# Substitutions in a minibinder against a DUF2267 protein

The target was a bacterial DUF2267 domain-containing protein.

Target sequence: MSATGLDVFDTTLHKTNAWLKELMEELGLHDRHDAYHALRATLHALRDRLPIEEIAQLGAQLPMLVRGFYYEGWDPTDTPLRDRRPEAFLALVAQEFPSDELIDPEPIARAVFRVLARRVSEGEIEDVKHVLPAGIREFWP

Starting binder sequence: DDDDFIFSDEDIEFAMKIANGASQEIPTELEKLEDDDDDDDDDEEKEKIQFAILLLKKYHEFMKQFLEFLEEKRKEEEEEEQ

Co-folded model of the target and the binder:
Amino acid sequence: MSATGLDVFDTTLHKTNAWLKELMEELGLHDRHDAYHALRATLHALRDRLPIEEIAQLGAQLPMLVRGFYYEGWDPTDTPLRDRRPEAFLALVAQEFPSDELIDPEPIARAVFRVLARRVSEGEIEDVKHVLPAGIREFWP
Amino acid sequence: DDDDFIFSDEDIEFAMKIANGASQEIPTELEKLEDDDDDDDDDEEKEKIQFAILLLKKYHEFMKQFLEFLEEKRKEEEEEEQ
Repeated sequence: MSATGLDVFDTTLHKTNAWLKELMEELGLHDRHDAYHALRATLHALRDRLPIEEIAQLGAQLPMLVRGFYYEGWDPTDTPLRDRRPEAFLALVAQEFPSDELIDPEPIARAVFRVLARRVSEGEIEDVKHVLPAGIREFWP
Repeated sequence: DDDDFIFSDEDIEFAMKIANGASQEIPTELEKLEDDDDDDDDDEEKEKIQFAILLLKKYHEFMKQFLEFLEEKRKEEEEEEQ
């Protein structure tokens, strides 16, 4: 007898690998671990700029494993963050990478947003973009 | 691709690392808000936070179950290789 939970587990692993493979192609990466860090860092920075209801709506369209690390470390009492500057957003993306690595967060954020725009419904992406400050909205395709 | 995804040791280890990180406990201060009765002050903010805590508990539990699934998967592959 197969459990619905087992089907979800197989499916989410396949979908997560597909997301990471696409991001690797966008960024020219050959290490899945690097794509995971890029996706996680950008999702956290984006999540922390959204009101709770939008965080939940976007999360519902992520593969379950991606959704799991999207929620990792979230403090709902401290969101959305007030600093509207795009450089503050990019600094949050950079913070989640090992401190001994130089990274450029802007291409990373742009690549993740392209992947989101292809895999999340158009209506949800427009809702997300609508609540973001204009400077951060510019990173979207 | 119609083939089932073959779960290599590296795929399983990678997924276990992700799920273990995401299964961390919910912060104690948020759990205190969940356990307290609401005041009469009615707090839309408290209701939103309670909703967020429910979401976090749901996905925390999912990640724990996913870890168990991954460990079972690894054991099954070891047995088949013998």

Every structure and binding outcome here was computed, not measured.

## 1. Ala15→Leu

Binder Ala15, in the first helix, only grazed target Leu13 and Leu65. With the starting design as the baseline, Ala15→Leu lowered predicted affinity. The mutant could not be placed reliably on the target, so its contacts gave no explanation, although a branched leucine may have fitted this space poorly. The starting design remained the current lead.

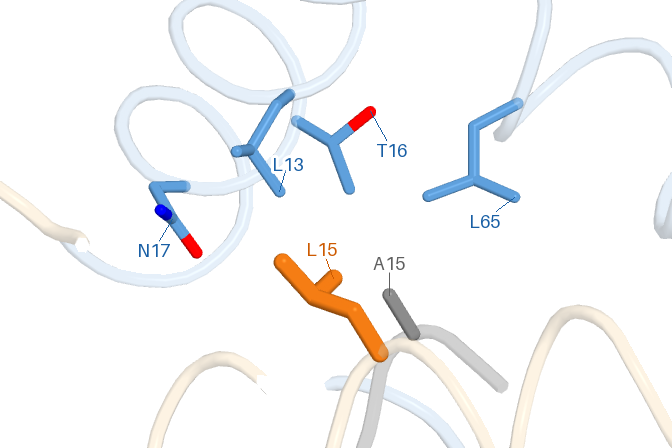
Ala15→Leu beside target Leu13, Thr16, Asn17 and Leu65, with the old side chain gray, the new one orange and target residues blue. Only one of the repeated predictions is pictured each time, with dashes for its possible hydrogen bonds; the text goes by what most predictions agree on, which may be fewer bonds.

## 2. Phe66→Val

Binder Phe66, in the second helix, lay against target Phe9, Thr12 and Leu65. The modelled interface after Phe66→Val was plausibly less stable, and the substitution was dropped. No dependable bound structure emerged. Valine is short and branches next to the backbone, so it may have failed to reach this largely nonpolar patch while also supporting the helix less well.

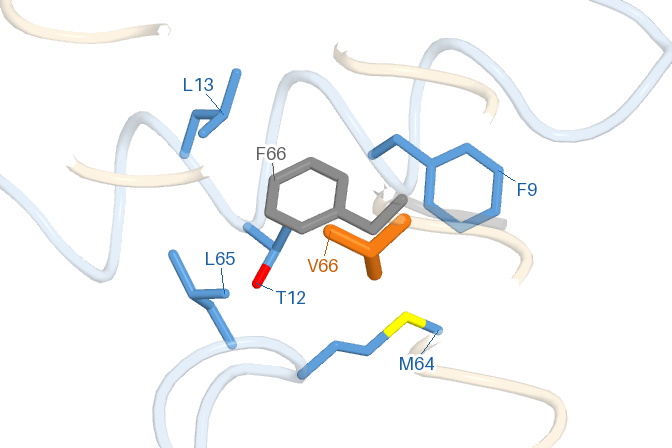
Phe66→Val with target Phe9, Thr12, Leu13, Met64 and Leu65.

## 3. Asp11→Gln

Binder Asp11, in the first helix, formed a salt bridge with target Arg32. With Asp11→Gln applied, binding was predicted to be reduced, and aspartate was kept. The mutant's position on the target was uncertain. Glutamine is longer and neutral, making loss of the charge pair a likely cause.

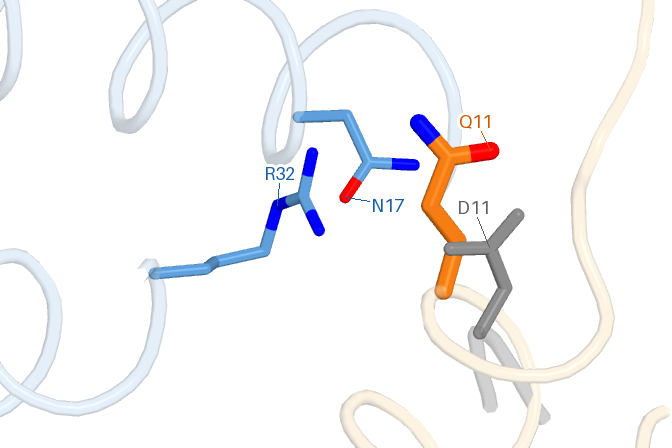
Asp11→Gln near target Asn17 and Arg32.

## 4. Gln65→Met

Binder Gln65, in the second helix, made only glancing contact with target Phe9. Relative to the current lead, Gln65→Met kept predicted affinity at baseline. Methionine settled against that ring, and binder Leu55 gained contact with target Trp74, but binder Tyr59 lost target Met64. These changes may have offset one another, and the mutant was not carried forward.

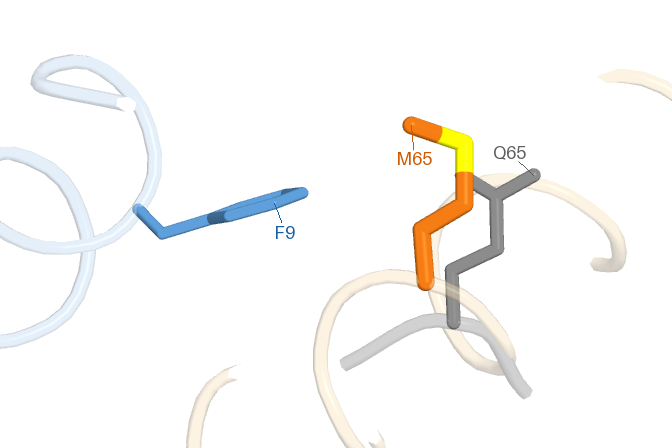
Gln65→Met next to target Phe9.

## 5. Phe69→Tyr

Binder Phe69, in the second helix, rested on target Leu6 and Phe9. The computed interface after Phe69→Tyr was plausibly more stable, and this mutant became the current lead.

Tyrosine preserved the ring's packing and added a hydrogen bond to target Asp10. Elsewhere, binder Lys48 hydrogen-bonded to the backbone of target Pro76 and Thr79, binder Leu55 met target Trp74, and binder Met63 left target Gly68. The hydroxyl probably helped because this nonpolar patch was bordered by a carboxylate, a good acceptor to which phenylalanine had nothing to donate.

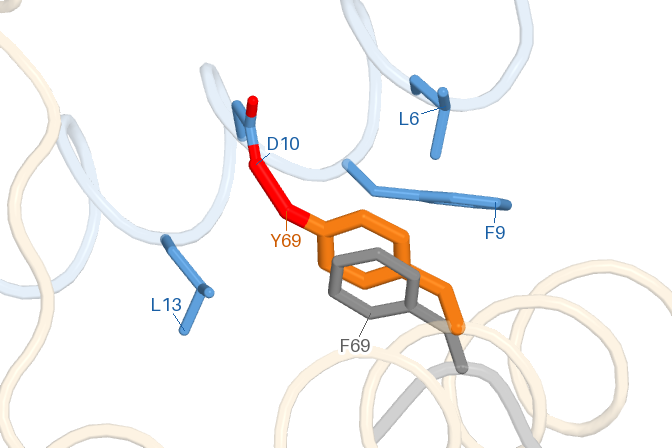
Phe69→Tyr among target Leu6, Phe9, Asp10 and Leu13.

## 6. Asp3→Ser

Binder Asp3, in the N-terminal loop, had no persistent partner on the target. With Asp3→Ser applied, binding was predicted to be maintained. Serine merely brushed target Asp10, suggesting that the position was too loosely engaged for removal of its negative charge to matter. The current lead was unchanged.

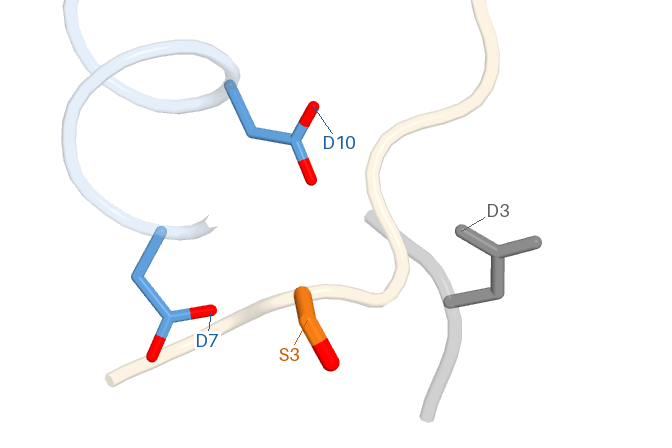
Asp3→Ser near target Asp7 and Asp10, with the old binder superimposed on the new pose.

## 7. Asp11→Asn

Asp11→Asn replaced the binder's salt-bridge partner for target Arg32 with a neutral residue of nearly the same size. Against the current lead, it lowered predicted affinity and was rejected.

Asparagine still touched and hydrogen-bonded to target Arg32. In the binder's loop, Ile6 gained target Leu13 and His14, while Phe7 lost that histidine. Since both amides tested at position 11 fared worse than aspartate, the negative charge probably supplied something that hydrogen bonding alone could not.

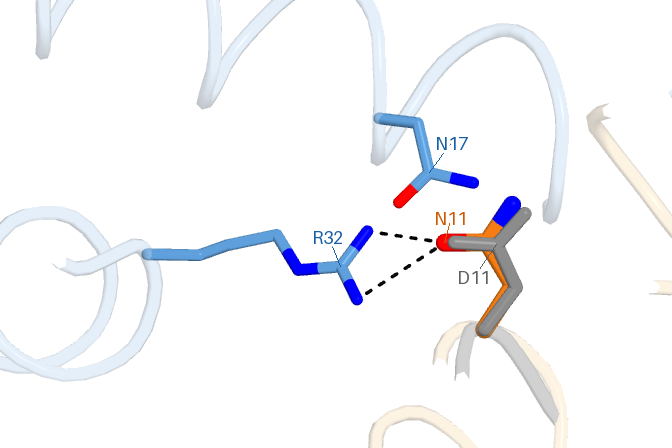
Asp11→Asn with target Asn17 and Arg32.

## 8. Ala15→Met

Binder Ala15 still sat just within reach of target Leu13 and Leu65. The modelled interface after Ala15→Met was plausibly as stable as before, so alanine stayed.

Methionine extended across target Leu13, Thr16, Asn17 and Leu65. Among other shifts, binder Lys48 formed a salt bridge with target Glu53, and binder Phe7 lost target Asp10. An unbranched chain may have fitted where leucine had not, with the cost of ordering it cancelling the added packing.

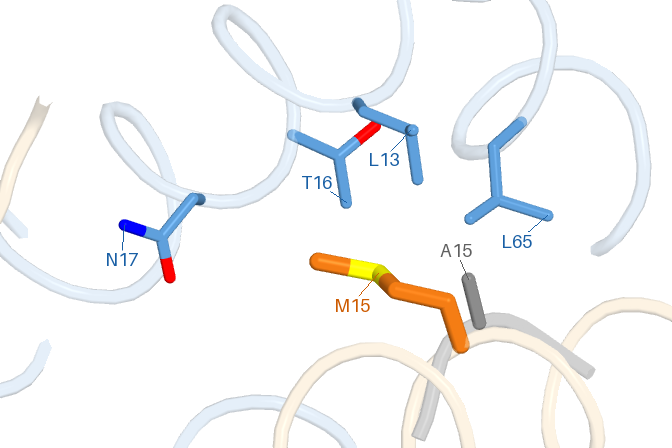
Ala15→Met beside target Leu13, Thr16, Asn17 and Leu65.

## 9. Ala15→Tyr

Ala15→Tyr placed an aromatic ring where the binder's methyl group had skimmed target Leu13 and Leu65. With it applied, binding was predicted to be enhanced, and the mutant became the current lead.

Tyrosine covered target Leu13, Thr16, Asn17 and Leu65, as methionine had, but also hydrogen-bonded to the side chain and backbone of Asn17. Other contacts rearranged: binder Ile18 lost target Leu65 and Phe69, for example, while binder Phe51 gained target Trp74. The contrast with methionine suggested that this partly polar site rewarded a rigid ring with a hydrogen-bonding tip more than bulk alone.

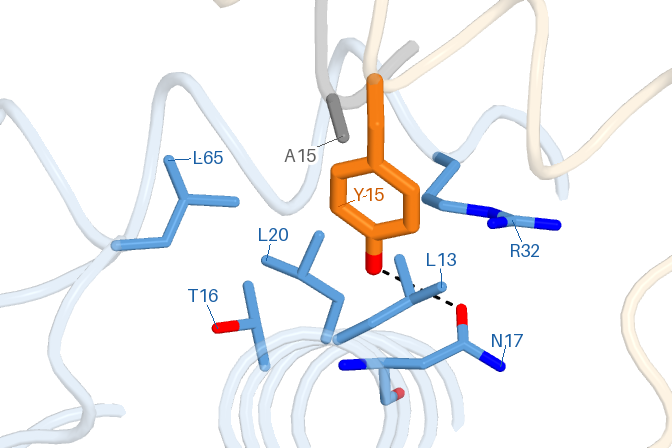
Ala15→Tyr with target Leu13, Thr16, Asn17, Leu20, Arg32 and Leu65.

## 10. Phe5→Tyr

Binder Phe5, in the N-terminal loop, leaned on target His14. With the current lead as the reference, Phe5→Tyr left predicted affinity at baseline and was not retained. The ring kept the same contact and gained no hydrogen bond. Unlike the hydroxyl at binder position 69, this one apparently found no partner.

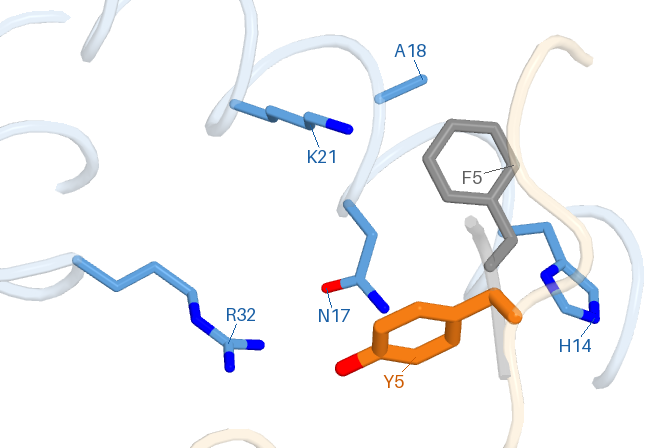
Phe5→Tyr near target His14, Asn17, Ala18 and Lys21.

## 11. Glu29→Val/Lys48→Gly/Gln65→Met/Tyr69→Ala

Binder Glu29, in the first helix, hydrogen-bonded to the backbone of target Gly73. In the second helix, binder Lys48 touched target Ile52 and Pro76, binder Gln65 touched target Phe9, and binder Tyr69 engaged target Leu6, Phe9 and Asp10. The computed interface after these four substitutions was plausibly far less stable, and all were discarded.

No reliable bound arrangement was obtained. Alanine could supply neither the ring nor the hydroxyl of binder Tyr69, and glycine may have loosened the helix. Gln65→Met had been neutral alone in the starting design, which pointed toward the other three substitutions without distinguishing among them.

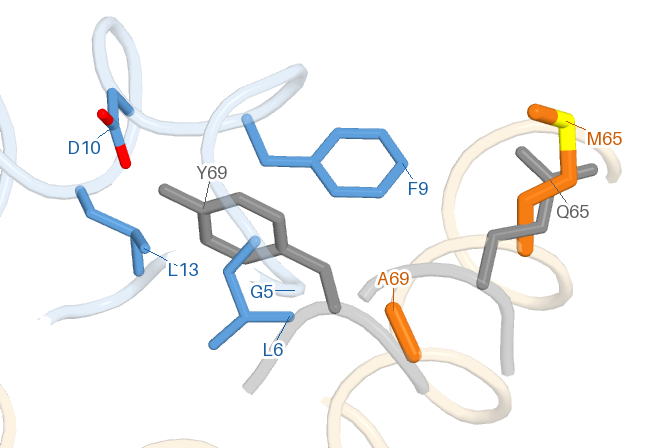
Tyr69→Ala/Gln65→Met with target Leu6, Phe9, Asp10 and Leu13.

## 12. Ile49→Tyr

Binder Ile49, in the second helix, contacted Thr77 in a target loop. With Ile49→Tyr applied, binding was expected to be reduced, and isoleucine was kept. Tyrosine reached only the same threonine, while binder Glu45 lost contact with it and binder Tyr59 lost a hydrogen bond to the backbone of target Phe69. The larger ring may have disturbed the seating of the helix without adding a useful interaction.

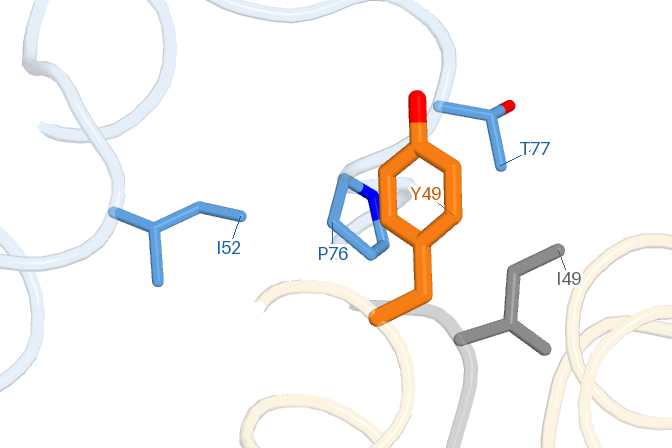
Ile49→Tyr beside target Ile52, Pro76 and Thr77.

## 13. Tyr15→Gly

Binder Tyr15 spanned target Leu13, Thr16, Asn17 and Leu65 and hydrogen-bonded to the asparagine. Compared with the current lead, Tyr15→Gly sharply lowered predicted affinity and was rejected.

Glycine scarcely reached the target leucines, and the binder shifted. Binder Ile18 regained target Leu65 and Phe69, but contacts with target Gly73, Pro76 and Thr77 were lost. Tyrosine therefore seemed to help position the binder, although glycine's poor helix-forming tendency may also have contributed.

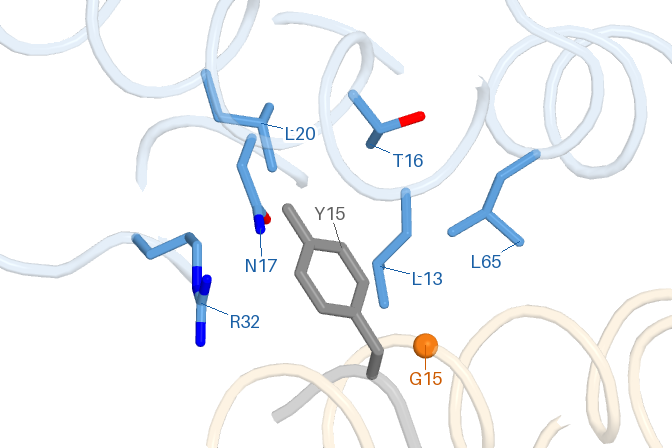
Tyr15→Gly near target Leu13, Thr16, Asn17 and Leu65.

## 14. Phe14→Leu/Tyr15→Glu/Glu29→Gln/Phe66→Ile

Binder Phe14, in the first helix, nestled among target Leu20, Arg32, His33 and Tyr36, and binder Tyr15 occupied the site around target Asn17. Binder Glu29 bonded to the backbone of target Gly73, and binder Phe66 touched target Phe9, Leu13 and Leu65. The modelled interface after the four substitutions was plausibly less stable, so the current lead stood.

Binder Leu14 lost target Leu20, and binder Ile66 lost target Leu13. Binder Glu15 still hydrogen-bonded to target Asn17 and gained a salt bridge with target Arg32, but covered less of the site than tyrosine. Binder Gln29 bonded to the backbone of target Tyr71, Gly73 and Trp74. The new polar contacts apparently did not repay the lost packing, though no single substitution could be blamed.

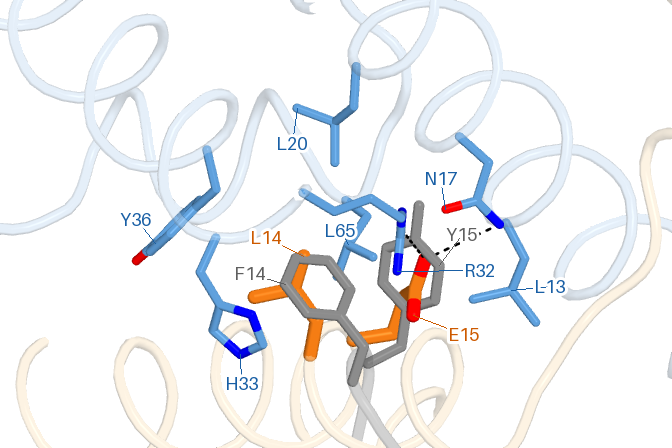
Tyr15→Glu/Phe14→Leu with target Leu13, Asn17, Leu20, Arg32, His33, Tyr36 and Leu65.

## 15. Gln65→His

In the current lead, binder Gln65 lay against target Phe9. With Gln65→His applied, binding was predicted to be maintained, and glutamine stayed. Histidine made the same contact, while binder Tyr59 lost its hydrogen bond to the backbone of target Phe69. Together with the methionine result, this suggested a tolerant position at the rim of the interface.

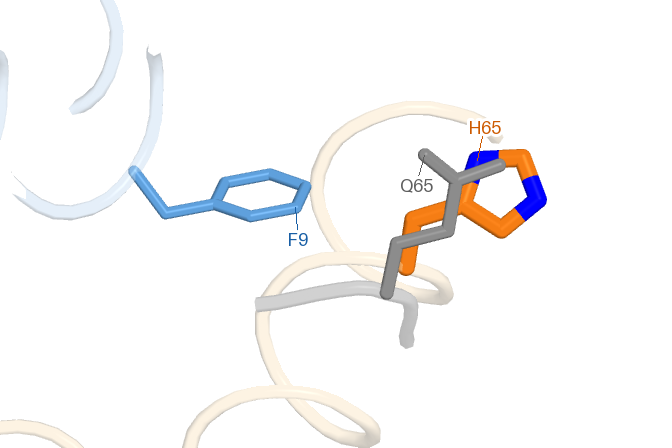
Gln65→His next to target Phe9.

## 16. Glu25→Tyr/Asp36→Arg/Tyr59→Leu/Phe66→Leu

Binder Glu25, in the first helix, and Asp36, in the connecting loop, had no lasting target contacts. In the second helix, binder Tyr59 touched target Gly68, Phe69 and Glu72 and bonded to the Phe69 backbone, while binder Phe66 touched target Phe9, Leu13 and Leu65. Against the current lead, the four substitutions greatly raised predicted affinity, and all were carried forward.

Binder Tyr25 lay on target Tyr71 and Glu72 and hydrogen-bonded to the backbone of target Gly68 and Glu72. Binder Leu59 fitted against target Arg67, Gly68 and Tyr71, and binder Leu66 against target Phe9, Thr12 and Leu13. Binder Arg36 only grazed target Thr77. Binder Ile18 and Ala22 also gained packing, while binder Glu29 lost its hydrogen bond to target Gly73.

The smaller residue at position 59 may have made room for Tyr25 to reach the target backbone, and removing acidic side chains may have eased repulsion near target Glu72. Leucine also suits a helix better than the valine or isoleucine tested at position 66. None of these contributions was isolated.

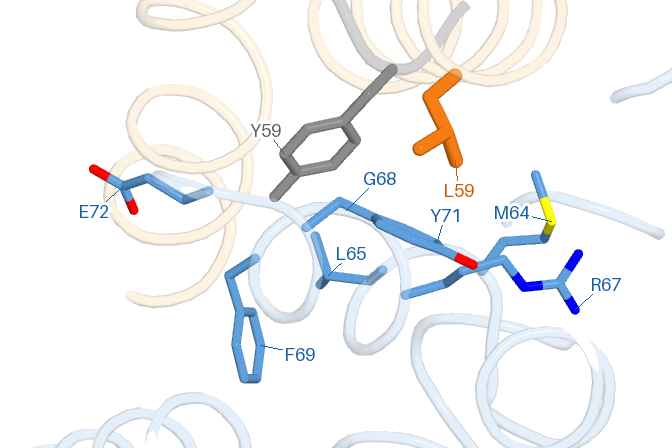
Tyr59→Leu among target Met64, Arg67, Gly68, Phe69, Tyr71 and Glu72.

## 17. Arg36→His/Glu44→Asn/Leu56→Glu/Leu59→Ala

Binder Arg36 brushed target Thr77. In the second helix, binder Glu44 sat near the like-charged target Glu53, binder Leu56 skimmed target Tyr71, and binder Leu59 contacted target Arg67, Gly68 and Tyr71. The computed interface after the four substitutions was plausibly less stable, and none was kept.

Binder His36 and Asn44 made no consistent contacts, binder Glu56 met target Trp74, and binder Ala59 retained only target Tyr71. Binder Ile18 lost target Leu65, and binder Ala22 lost target Gly68 and Phe69. Thinner packing around target Gly68 probably outweighed both the relieved repulsion and a new salt bridge between binder Lys32 and target Asp75, although the individual effects could not be separated.

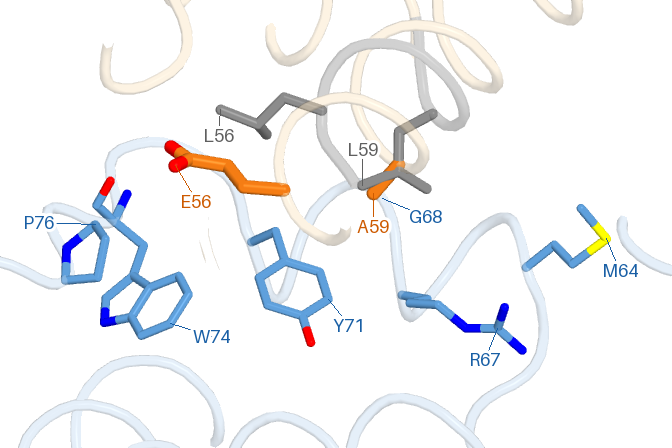
Leu59→Ala/Leu56→Glu with target Arg67, Gly68, Tyr71 and Trp74.

## Final design and target preferences

Mutant 16 was the best design overall and was predicted to bind far better than the start. It carried Ala15→Tyr/Glu25→Tyr/Asp36→Arg/Tyr59→Leu/Phe66→Leu/Phe69→Tyr.

Final binder sequence: DDDDFIFSDEDIEFYMKIANGASQYIPTELEKLEDRDDDDDDDEEKEKIQFAILLLKKLHEFMKQLLEYLEEKRKEEEEEEQ

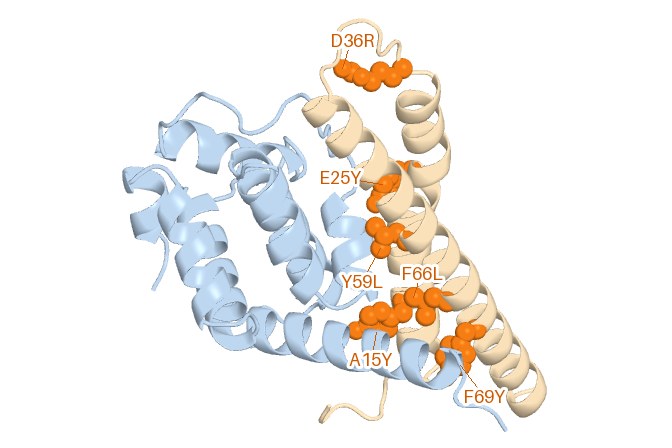
The final complex, with the target pale blue, the binder pale orange and side chains that differ from the start shown as orange spheres.

The predictions favored tyrosine where its ring could pack and its hydroxyl could find a partner: binder position 15 at target Asn17, and binder position 69 at target Phe9 and Asp10. Binder Tyr25 followed the same pattern near target Gly68 and Glu72, though it was tested only in combination. The predictions also favored a negative charge at binder position 11, opposite target Arg32.

Between these polar contacts, the modelled interface rested on nonpolar side chains, including binder Phe14, Ile18, Leu59, Phe62 and Leu66, with support for the two leucines coming only from a combined mutant. Binder positions 3, 5 and 65 tolerated the substitutions tried. The predictions disfavored neutral amides at binder position 11, leucine or glycine at 15, tyrosine at 49, valine at 66, and combinations that cut position 59 or 69 back to alanine.